User: This site on the glycerol operon regulatory protein is mostly loop, with exposed backbone and greasy side chains next to arginines. How does a minibinder satisfy such mixed chemistry?

Target: MTGAARGGARFPPLADGSDHGHHRGMDVPSPGDEPPRSVLARGLSLLDAFGSADTELNLTELAARTGLPKPTAHRLLSELVRWGGVERTGSGYRLSMRLFVLGQRAPRPRGLREAALPYLEDLYEATHENIHLAVLDGTDTLFLEKVTGRRSMPIVSRVGGRLPAYCTATGKLFLALGPPLRLERVLAAGLVRYTPHTIIMPGLLQRELARTADRGYAVNREESEAGVSAVAAPVLDHRRHVIAAISITGNVCRLDLDRLAPAVRTAALALSRELSREGSGGVKMGIPR

Starting binder: MPPPLSEEEAIRLFAEFAEEDNPEELEDEFDDVILRKFEKGEDRYVFIAEVYKNGKLVETVEAIVAFKKDGSFKYAIIRLLN

The two are predicted to dock like this:
Amino acid sequence: MTGAARGGARFPPLADGSDHGHHRGMDVPSPGDEPPRSVLARGLSLLDAFGSADTELNLTELAARTGLPKPTAHRLLSELVRWGGVERTGSGYRLSMRLFVLGQRAPRPRGLREAALPYLEDLYEATHENIHLAVLDGTDTLFLEKVTGRRSMPIVSRVGGRLPAYCTATGKLFLALGPPLRLERVLAAGLVRYTPHTIIMPGLLQRELARTADRGYAVNREESEAGVSAVAAPVLDHRRHVIAAISITGNVCRLDLDRLAPAVRTAALALSRELSREGSGGVKMGIPR
Amino acid sequence: MPPPLSEEEAIRLFAEFAEEDNPEELEDEFDDVILRKFEKGEDRYVFIAEVYKNGKLVETVEAIVAFKKDGSFKYAIIRLLN
């Protein structure tokens, strides 16, 4: 038996969260090593180089952030400018409003965010914590809305931000209540340890997801960010498929997840009922058929 | 460059990396974790481990612990192979 051993060897300190807004962007490659990037992938990486605080980046910054040679970055940026997704400024480049327009065409209808917002606001008023609406995109939870105030703990998640499903309360709902293939893909891609609390053994994650399914809500205890806990509940369609999740996120030392679970479950249930009535009523992004 | 580690030190590193703050939960879920392969790469250690429950193999995992050029920790990841 080659069971676990303790002592002697130093375990390196884990990342503490000083770079909270770039959780997925940490230099962690996928299992099986990184293949050479296609021309398209290199071009798209230039779009990804813009952070939420970046209104403008020059060629040198863009090349450095993407690992591209400057001549390559310049040529690809010229193509992106010609396409209209990037604008040339006097001193650099910025993302174009064309990207906002393109994003509005995404199949996540505007109605979900609009329908959810009153429930998110009510939940914020009841808790004064960070409130999120999330959907699953690939193997990540994607945050569509965030309601916060002055009393809310600063956290890394933001609208348009992505975090791995396996280490977020919202994401664990999508995994626990979703089809088995979804979890299989996550486990095959690999579980990265972001904190000492991240669940990275596949069997332990499966056990946590089974518990999540049984109790009807998910928790996250510092699994994606040190000091941060969350509780989340599923938003279901009329077929009882999980289409979104609502979460309460805050300070691990203060947030009583079991006490808050009924509140987030109530909000998620109410939104689920509203969306089921609208779906049954035939309004799906336009006029009735 | 990864720090020079003996095989026993590498096994302890894997155990510390894989272990959460609640080792009782790990023991409750699995009977044994058996390290089948340990390889040292240029910037990383690669482990293959078999996990048993009730005397039955339930999962085989690959774990990678990677280091920066200065020998400091870079990332760690476990993925399911089967």

Model: The binder's fourth strand hydrogen-bonds to the backbone of target L187, L191 and R193, while its second helix lies against target L204 and R207. All structures and binding outcomes here are computed, not measured. Each mutant is compared with the template, the best design so far.

User: What do D21N and I77K do?

Model: Computed binding goes up sharply, making this the template. On the fourth strand, K77 keeps isoleucine's contacts with target P31, G190 and V192, loses L191, and hydrogen-bonds to the target's A189 backbone. Loop residue 21 gives up its hydrogen bond to target H197. Lysine suits an exposed carbonyl, but either mutation could drive the gain.

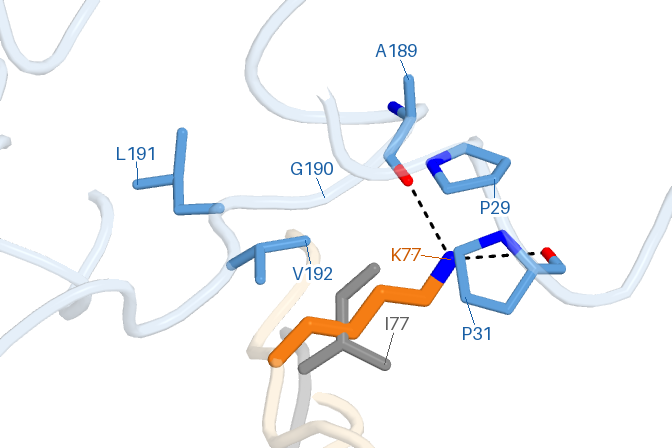
I77K, with the old side chain gray and the new orange, near target P31, A189, G190 and V192 in blue. In every panel, a dashed line is a polar contact in that particular model; the text counts only contacts that most of the models share.

User: And V61I, on the third strand?

Model: The prediction is essentially level, so V61 stays. Valine rests on target P202; the larger isoleucine also reaches target M201, to no evident benefit.

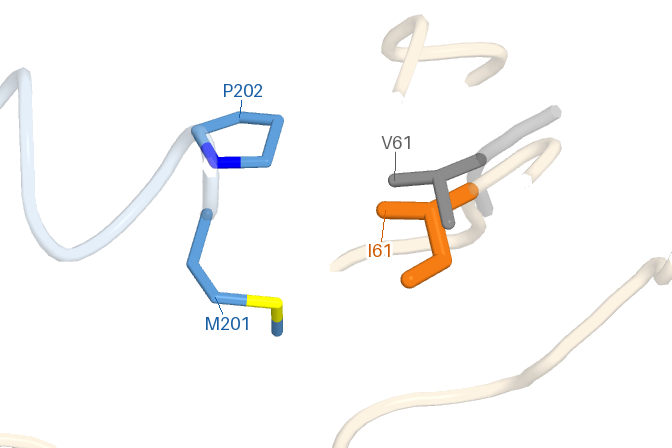
V61I beside target M201 and P202.

User: What about K77F?

Model: It is predicted to bind far worse. Phenylalanine lies against target A189, G190 and V192 but cannot donate lysine's hydrogen bond. This suggests that polarity or charge serves better here than a greasy ring, and K77 stays.

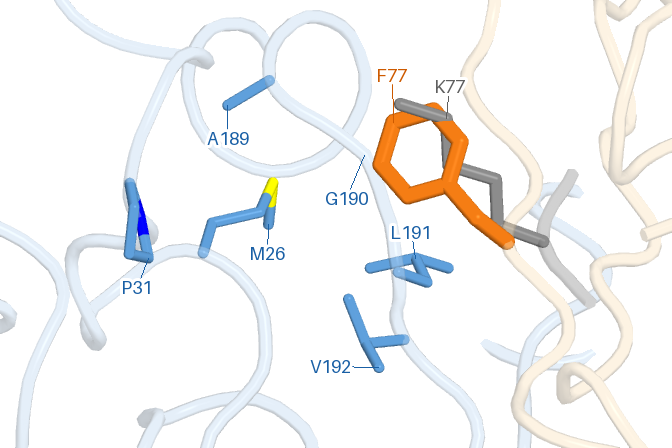
K77F near target A189, G190 and V192.

User: Suppose K77F comes with N21M?

Model: The pair falls far behind in the prediction and is dropped. The binder cannot be placed reliably, so there are no new contacts to interpret. Methionine evidently fails to rescue K77F.

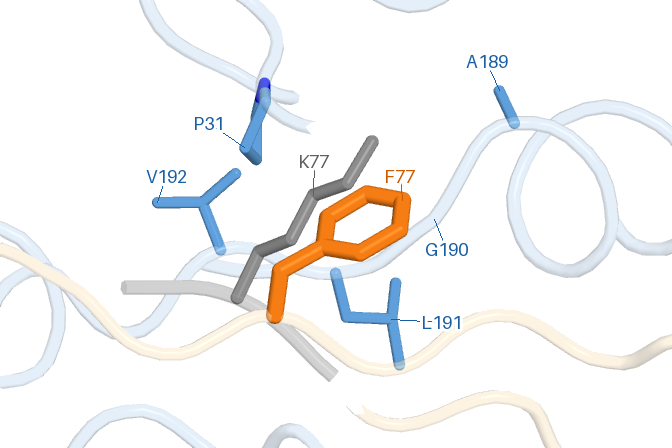
K77F with target P31 and A189 through V192.

User: How does Y75I fare, on the fourth strand?

Model: It underperforms in silico, so Y75 remains. Tyrosine only grazes target V192, and isoleucine only grazes target R193 and I200. The cost may be indirect: the binder moves, and its first helix loses contacts with target R10 and F11.

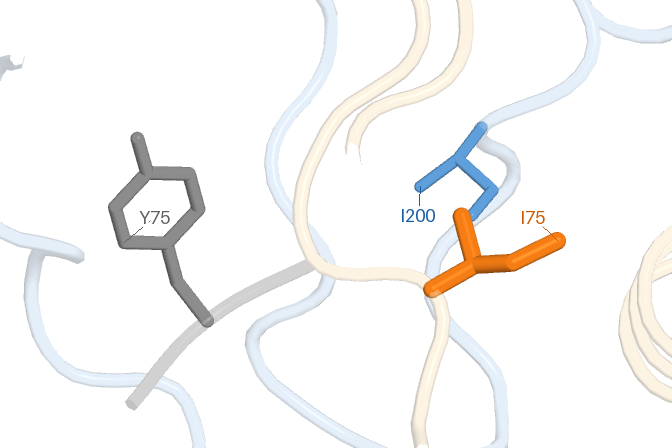
Y75I near target I200, with the old binder overlaid on the new pose.

User: What happens with D28K, in the second helix?

Model: It is predicted to boost binding and joins the template. Neither side chain touches the target consistently, but the binder resettles: its N21 hydrogen-bonds to the target's T198 backbone and its L26 meets target M201, while its E20 loses a salt bridge to target R193. The charge reversal presumably acts indirectly.

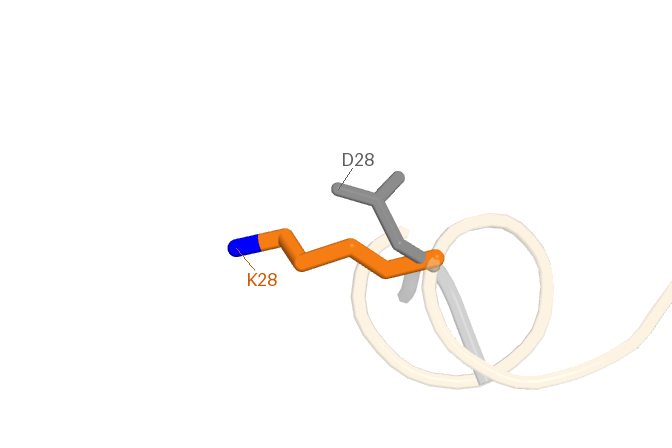
D28K, with no target residue close enough to draw.

User: And F17I with A18S, in the first helix?

Model: Computed binding goes down, and neither is kept. Residue 17 trades target I200 for target L14, while S18 settles against target M201. Binder N21 also loses hydrogen bonds to target R193 and T198, which may contribute.

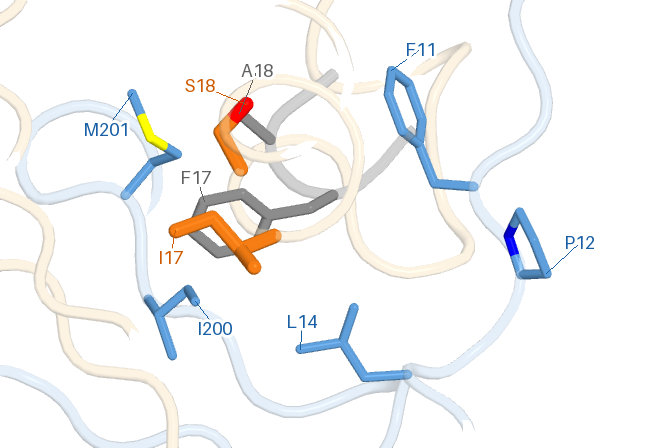
F17I and A18S among target L14, I200 and M201.

User: What about L26D with A76T?

Model: This mutant comes out behind in the prediction and is set aside. In the second helix, L26 covers target M201 and L204, whereas aspartate finds no lasting partner. T76 preserves the fourth strand's backbone bond to target R193, so lost hydrophobic contact seems the likelier cause.

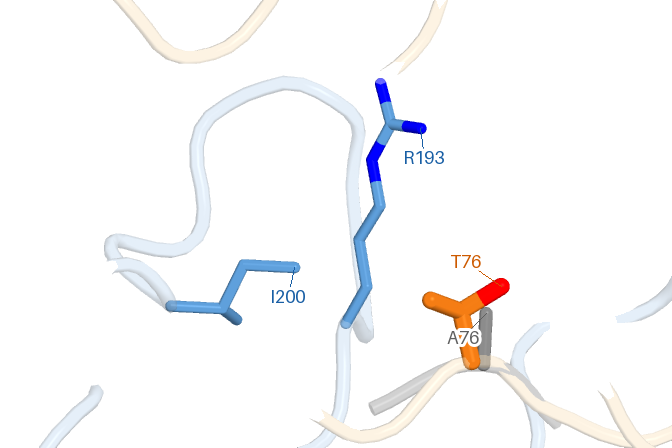
A76T near target R193 and I200, with the old binder overlaid on the new pose.

User: How about A18L, E42Q and A76F together?

Model: They outperform the template in silico, and all three carry forward. F76 keeps alanine's backbone bond and adds side-chain contact with target R193 and I200; a ring can lie against both arginine and aliphatic surfaces. Residue 18 still only brushes target M201, and loop residue 42 stays off the interface. F76 is a plausible contributor, though it is not tested alone.

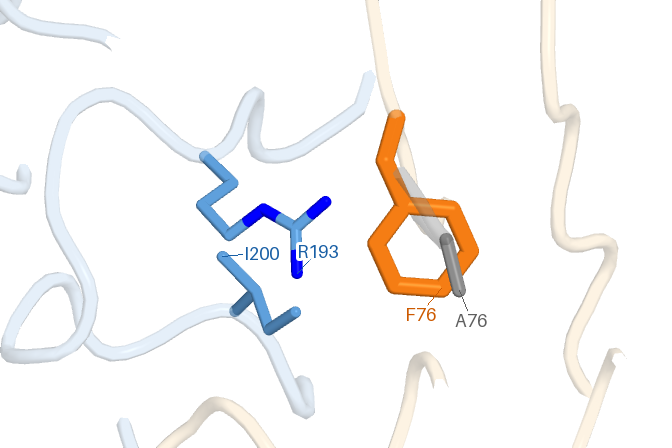
A76F beside target R193 and I200.

User: What do E7Y, E29Y and F76Y give?

Model: They are predicted to diminish binding greatly, so the template stands. In the first helix, residue 7 lets go of target M1. In the second, Y29 hydrogen-bonds to the target's G203 backbone but forfeits glutamate's salt bridge with target R207. Y76 holds target R193 and loses I200. Any of these losses could matter.

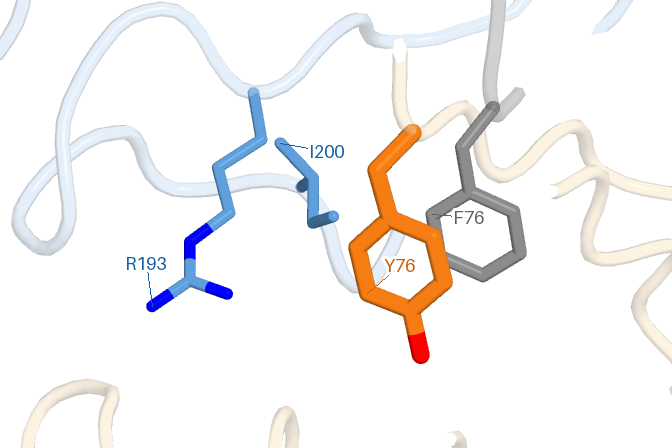
F76Y beside target R193 and I200.

User: And F17I paired with F76T?

Model: Computed binding hardly changes, and the template stays. Residue 17 loosens its contact with target R193. T76 loses target I200 but keeps its backbone bond and packing with R193, adding another hydrogen bond to it. That may compensate; at least in this pairing, position 76 needs no ring.

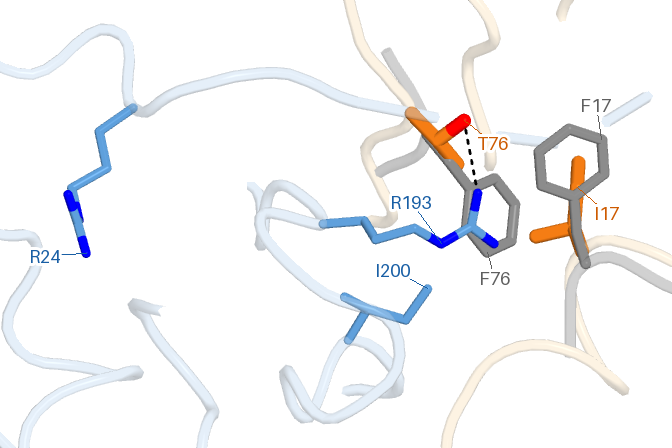
F76T and F17I near target R24, R193 and I200.

User: What of V33A, R44P and L80R?

Model: The mutant is predicted to bind much worse and is discarded. R80 retains leucine's contacts with target L187 and P202 and adds a hydrogen bond to target Q206, so its contacts do not explain the drop. A33 loses faint contact with target A9 and F11, and P44 meets target H22. Proline lacks a backbone NH and might distort the binder's second strand.

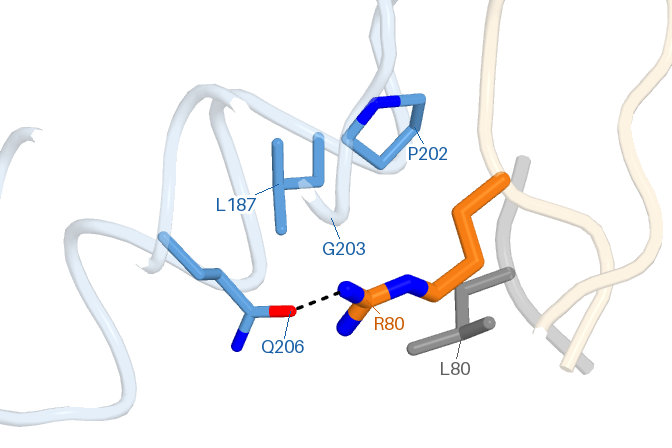
L80R among target L187, P202, G203 and Q206.

User: How do N21F and K37A fare?

Model: Computed binding goes down steeply, so both are dropped. In this template, N21 hydrogen-bonds to target R193 and to the target's backbone at T195, P196 and T198. Phenylalanine has no amide for that job and merely rests on target I200. First-strand K37 gives up only a glancing contact with target M1, which points to N21F as the larger cost.

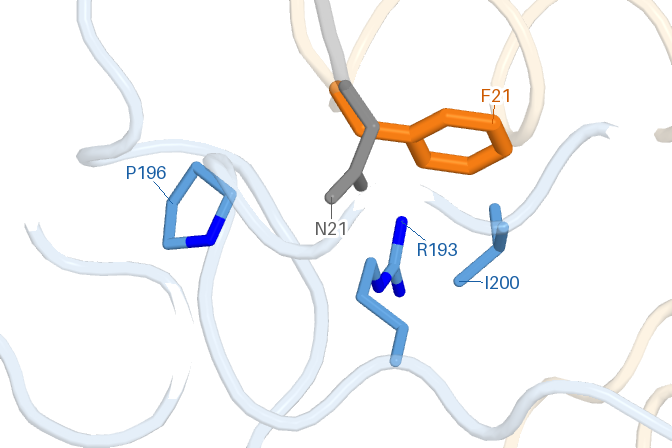
N21F near target R193, P196 and I200, with the old binder overlaid on the new pose.

User: What about F14L, L35I and F76T?

Model: They underperform badly in silico, and none is adopted. First-helix residue 14 loses target F11, first-strand residue 35 loses target M1, and T76 retains only the backbone bond to target R193. Since F76T is tolerated alongside F17I, the other mutations or this particular combination may be responsible.

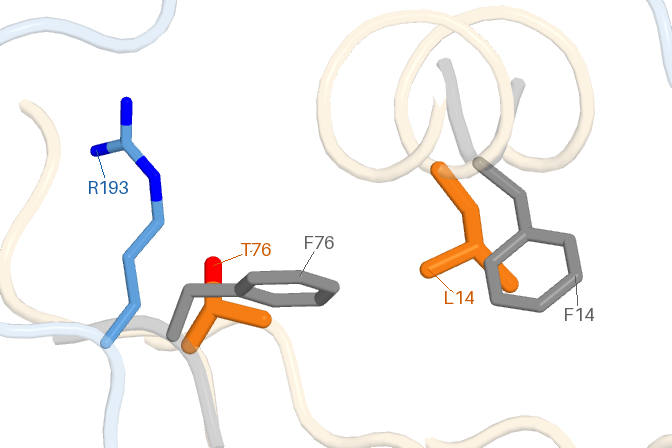
F76T and F14L with target R193, the old binder overlaid on the new pose.

User: And E25G with R36L?

Model: This pair comes out far behind in the prediction, leaving the template unchanged. E25 leans on target L204, whereas glycine just skims target R211 and may loosen the binder's second helix. First-strand residue 36 loses its light contacts near the target's N terminus. The binder's loop also rearranges, with N21 losing its bond to target T195.

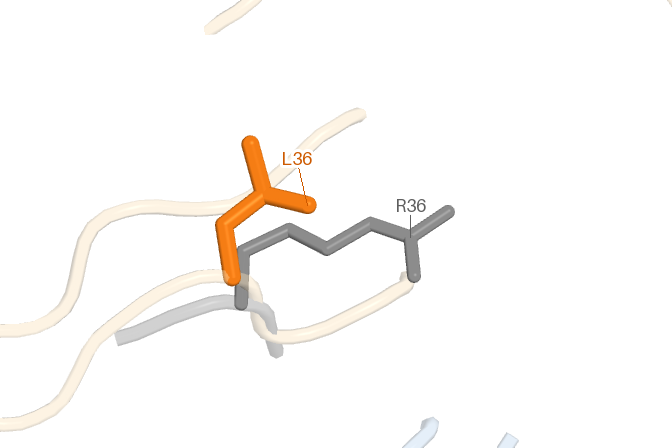
R36L, with the old binder overlaid on the new pose and no target residue close enough to draw.

User: What does E27D do?

Model: It is predicted to bind about as well, so E27 stays. This second-helix position keeps its charge, and neither side chain engages the target steadily.

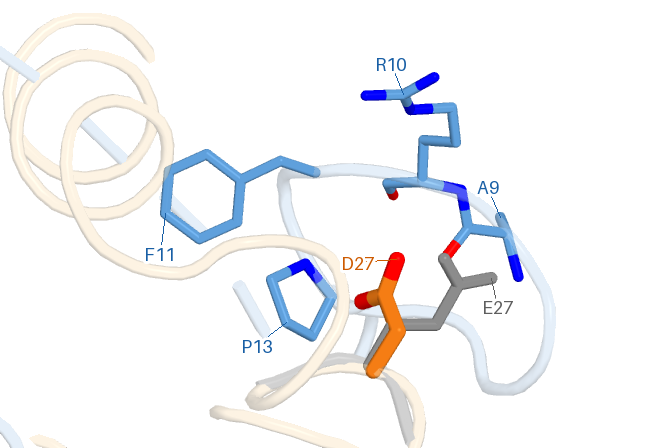
E27D with target A9, R10, F11 and P13, the old binder overlaid on the new pose.

User: How about E19D, E20D and L26K?

Model: Together they are predicted to diminish binding severely and are not kept. The shorter first-helix acids lose E19's contact with target P13 and E20's salt bridge to target R193, which is present again in this template. K26 abandons target M201 and L204, as aspartate does. That fits a preference for a hydrophobic residue at 26, though neither mutant isolates it.

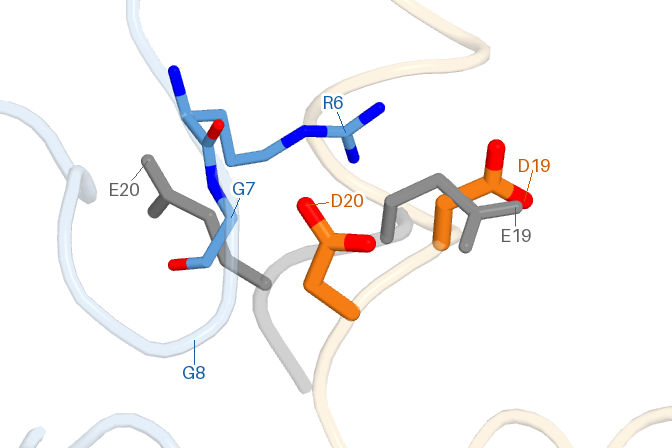
E20D and E19D near target R6, G7 and G8, with the old binder overlaid on the new pose.

User: Which design is best overall?

Model: The template carrying A18L, D21N, D28K, E42Q, A76F and I77K. It is predicted to bind far better than the starting binder, with a confidently modelled interface.

Final binder: MPPPLSEEEAIRLFAEFLEENNPEELEKEFDDVILRKFEKGQDRYVFIAEVYKNGKLVETVEAIVAFKKDGSFKYFKIRLLN

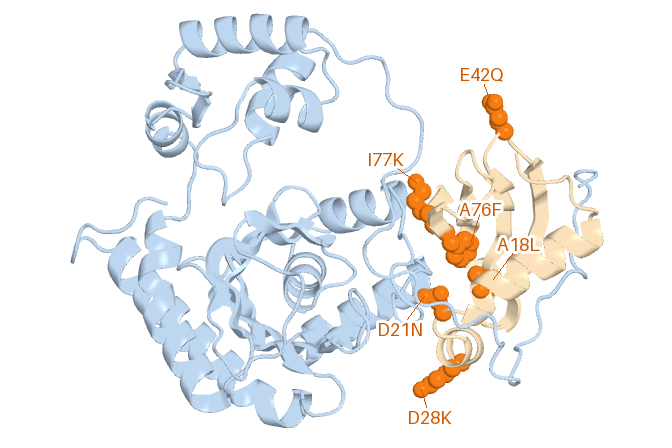
The whole final complex, with the target pale blue, the binder pale orange and the side chains that differ from the start as orange spheres.

User: So what does this target want from a binder?

Model: The predictions favor a strand whose positions 76, 78 and 80 pair with the backbone of target R193, L191 and L187. Along it, lysine is strongly preferred to phenylalanine at 77, the clearest single-mutation result at the interface. Position 76 appears to benefit from a side chain that engages target R193, as phenylalanine does and threonine sometimes can. In the binder's loop, a small amide at 21 supplies hydrogen bonds to the target's exposed backbone.

Around these polar contacts, the favored design sets hydrophobic L26, F30, V61, I78 and L80 against the target's I200 to L204 stretch. Binder F14 and L35 cover target F11 and M1, and binder acids E20, E29 and D32 pair with target R193, R207 and R10.

The predictions argue against large greasy residues at 21 or 77 and isoleucine at 75. More tentatively, because these mutations come in groups, they disfavor charge at 26, shortening or removing the salt-bridging acids, glycine in the second helix and proline in the second strand.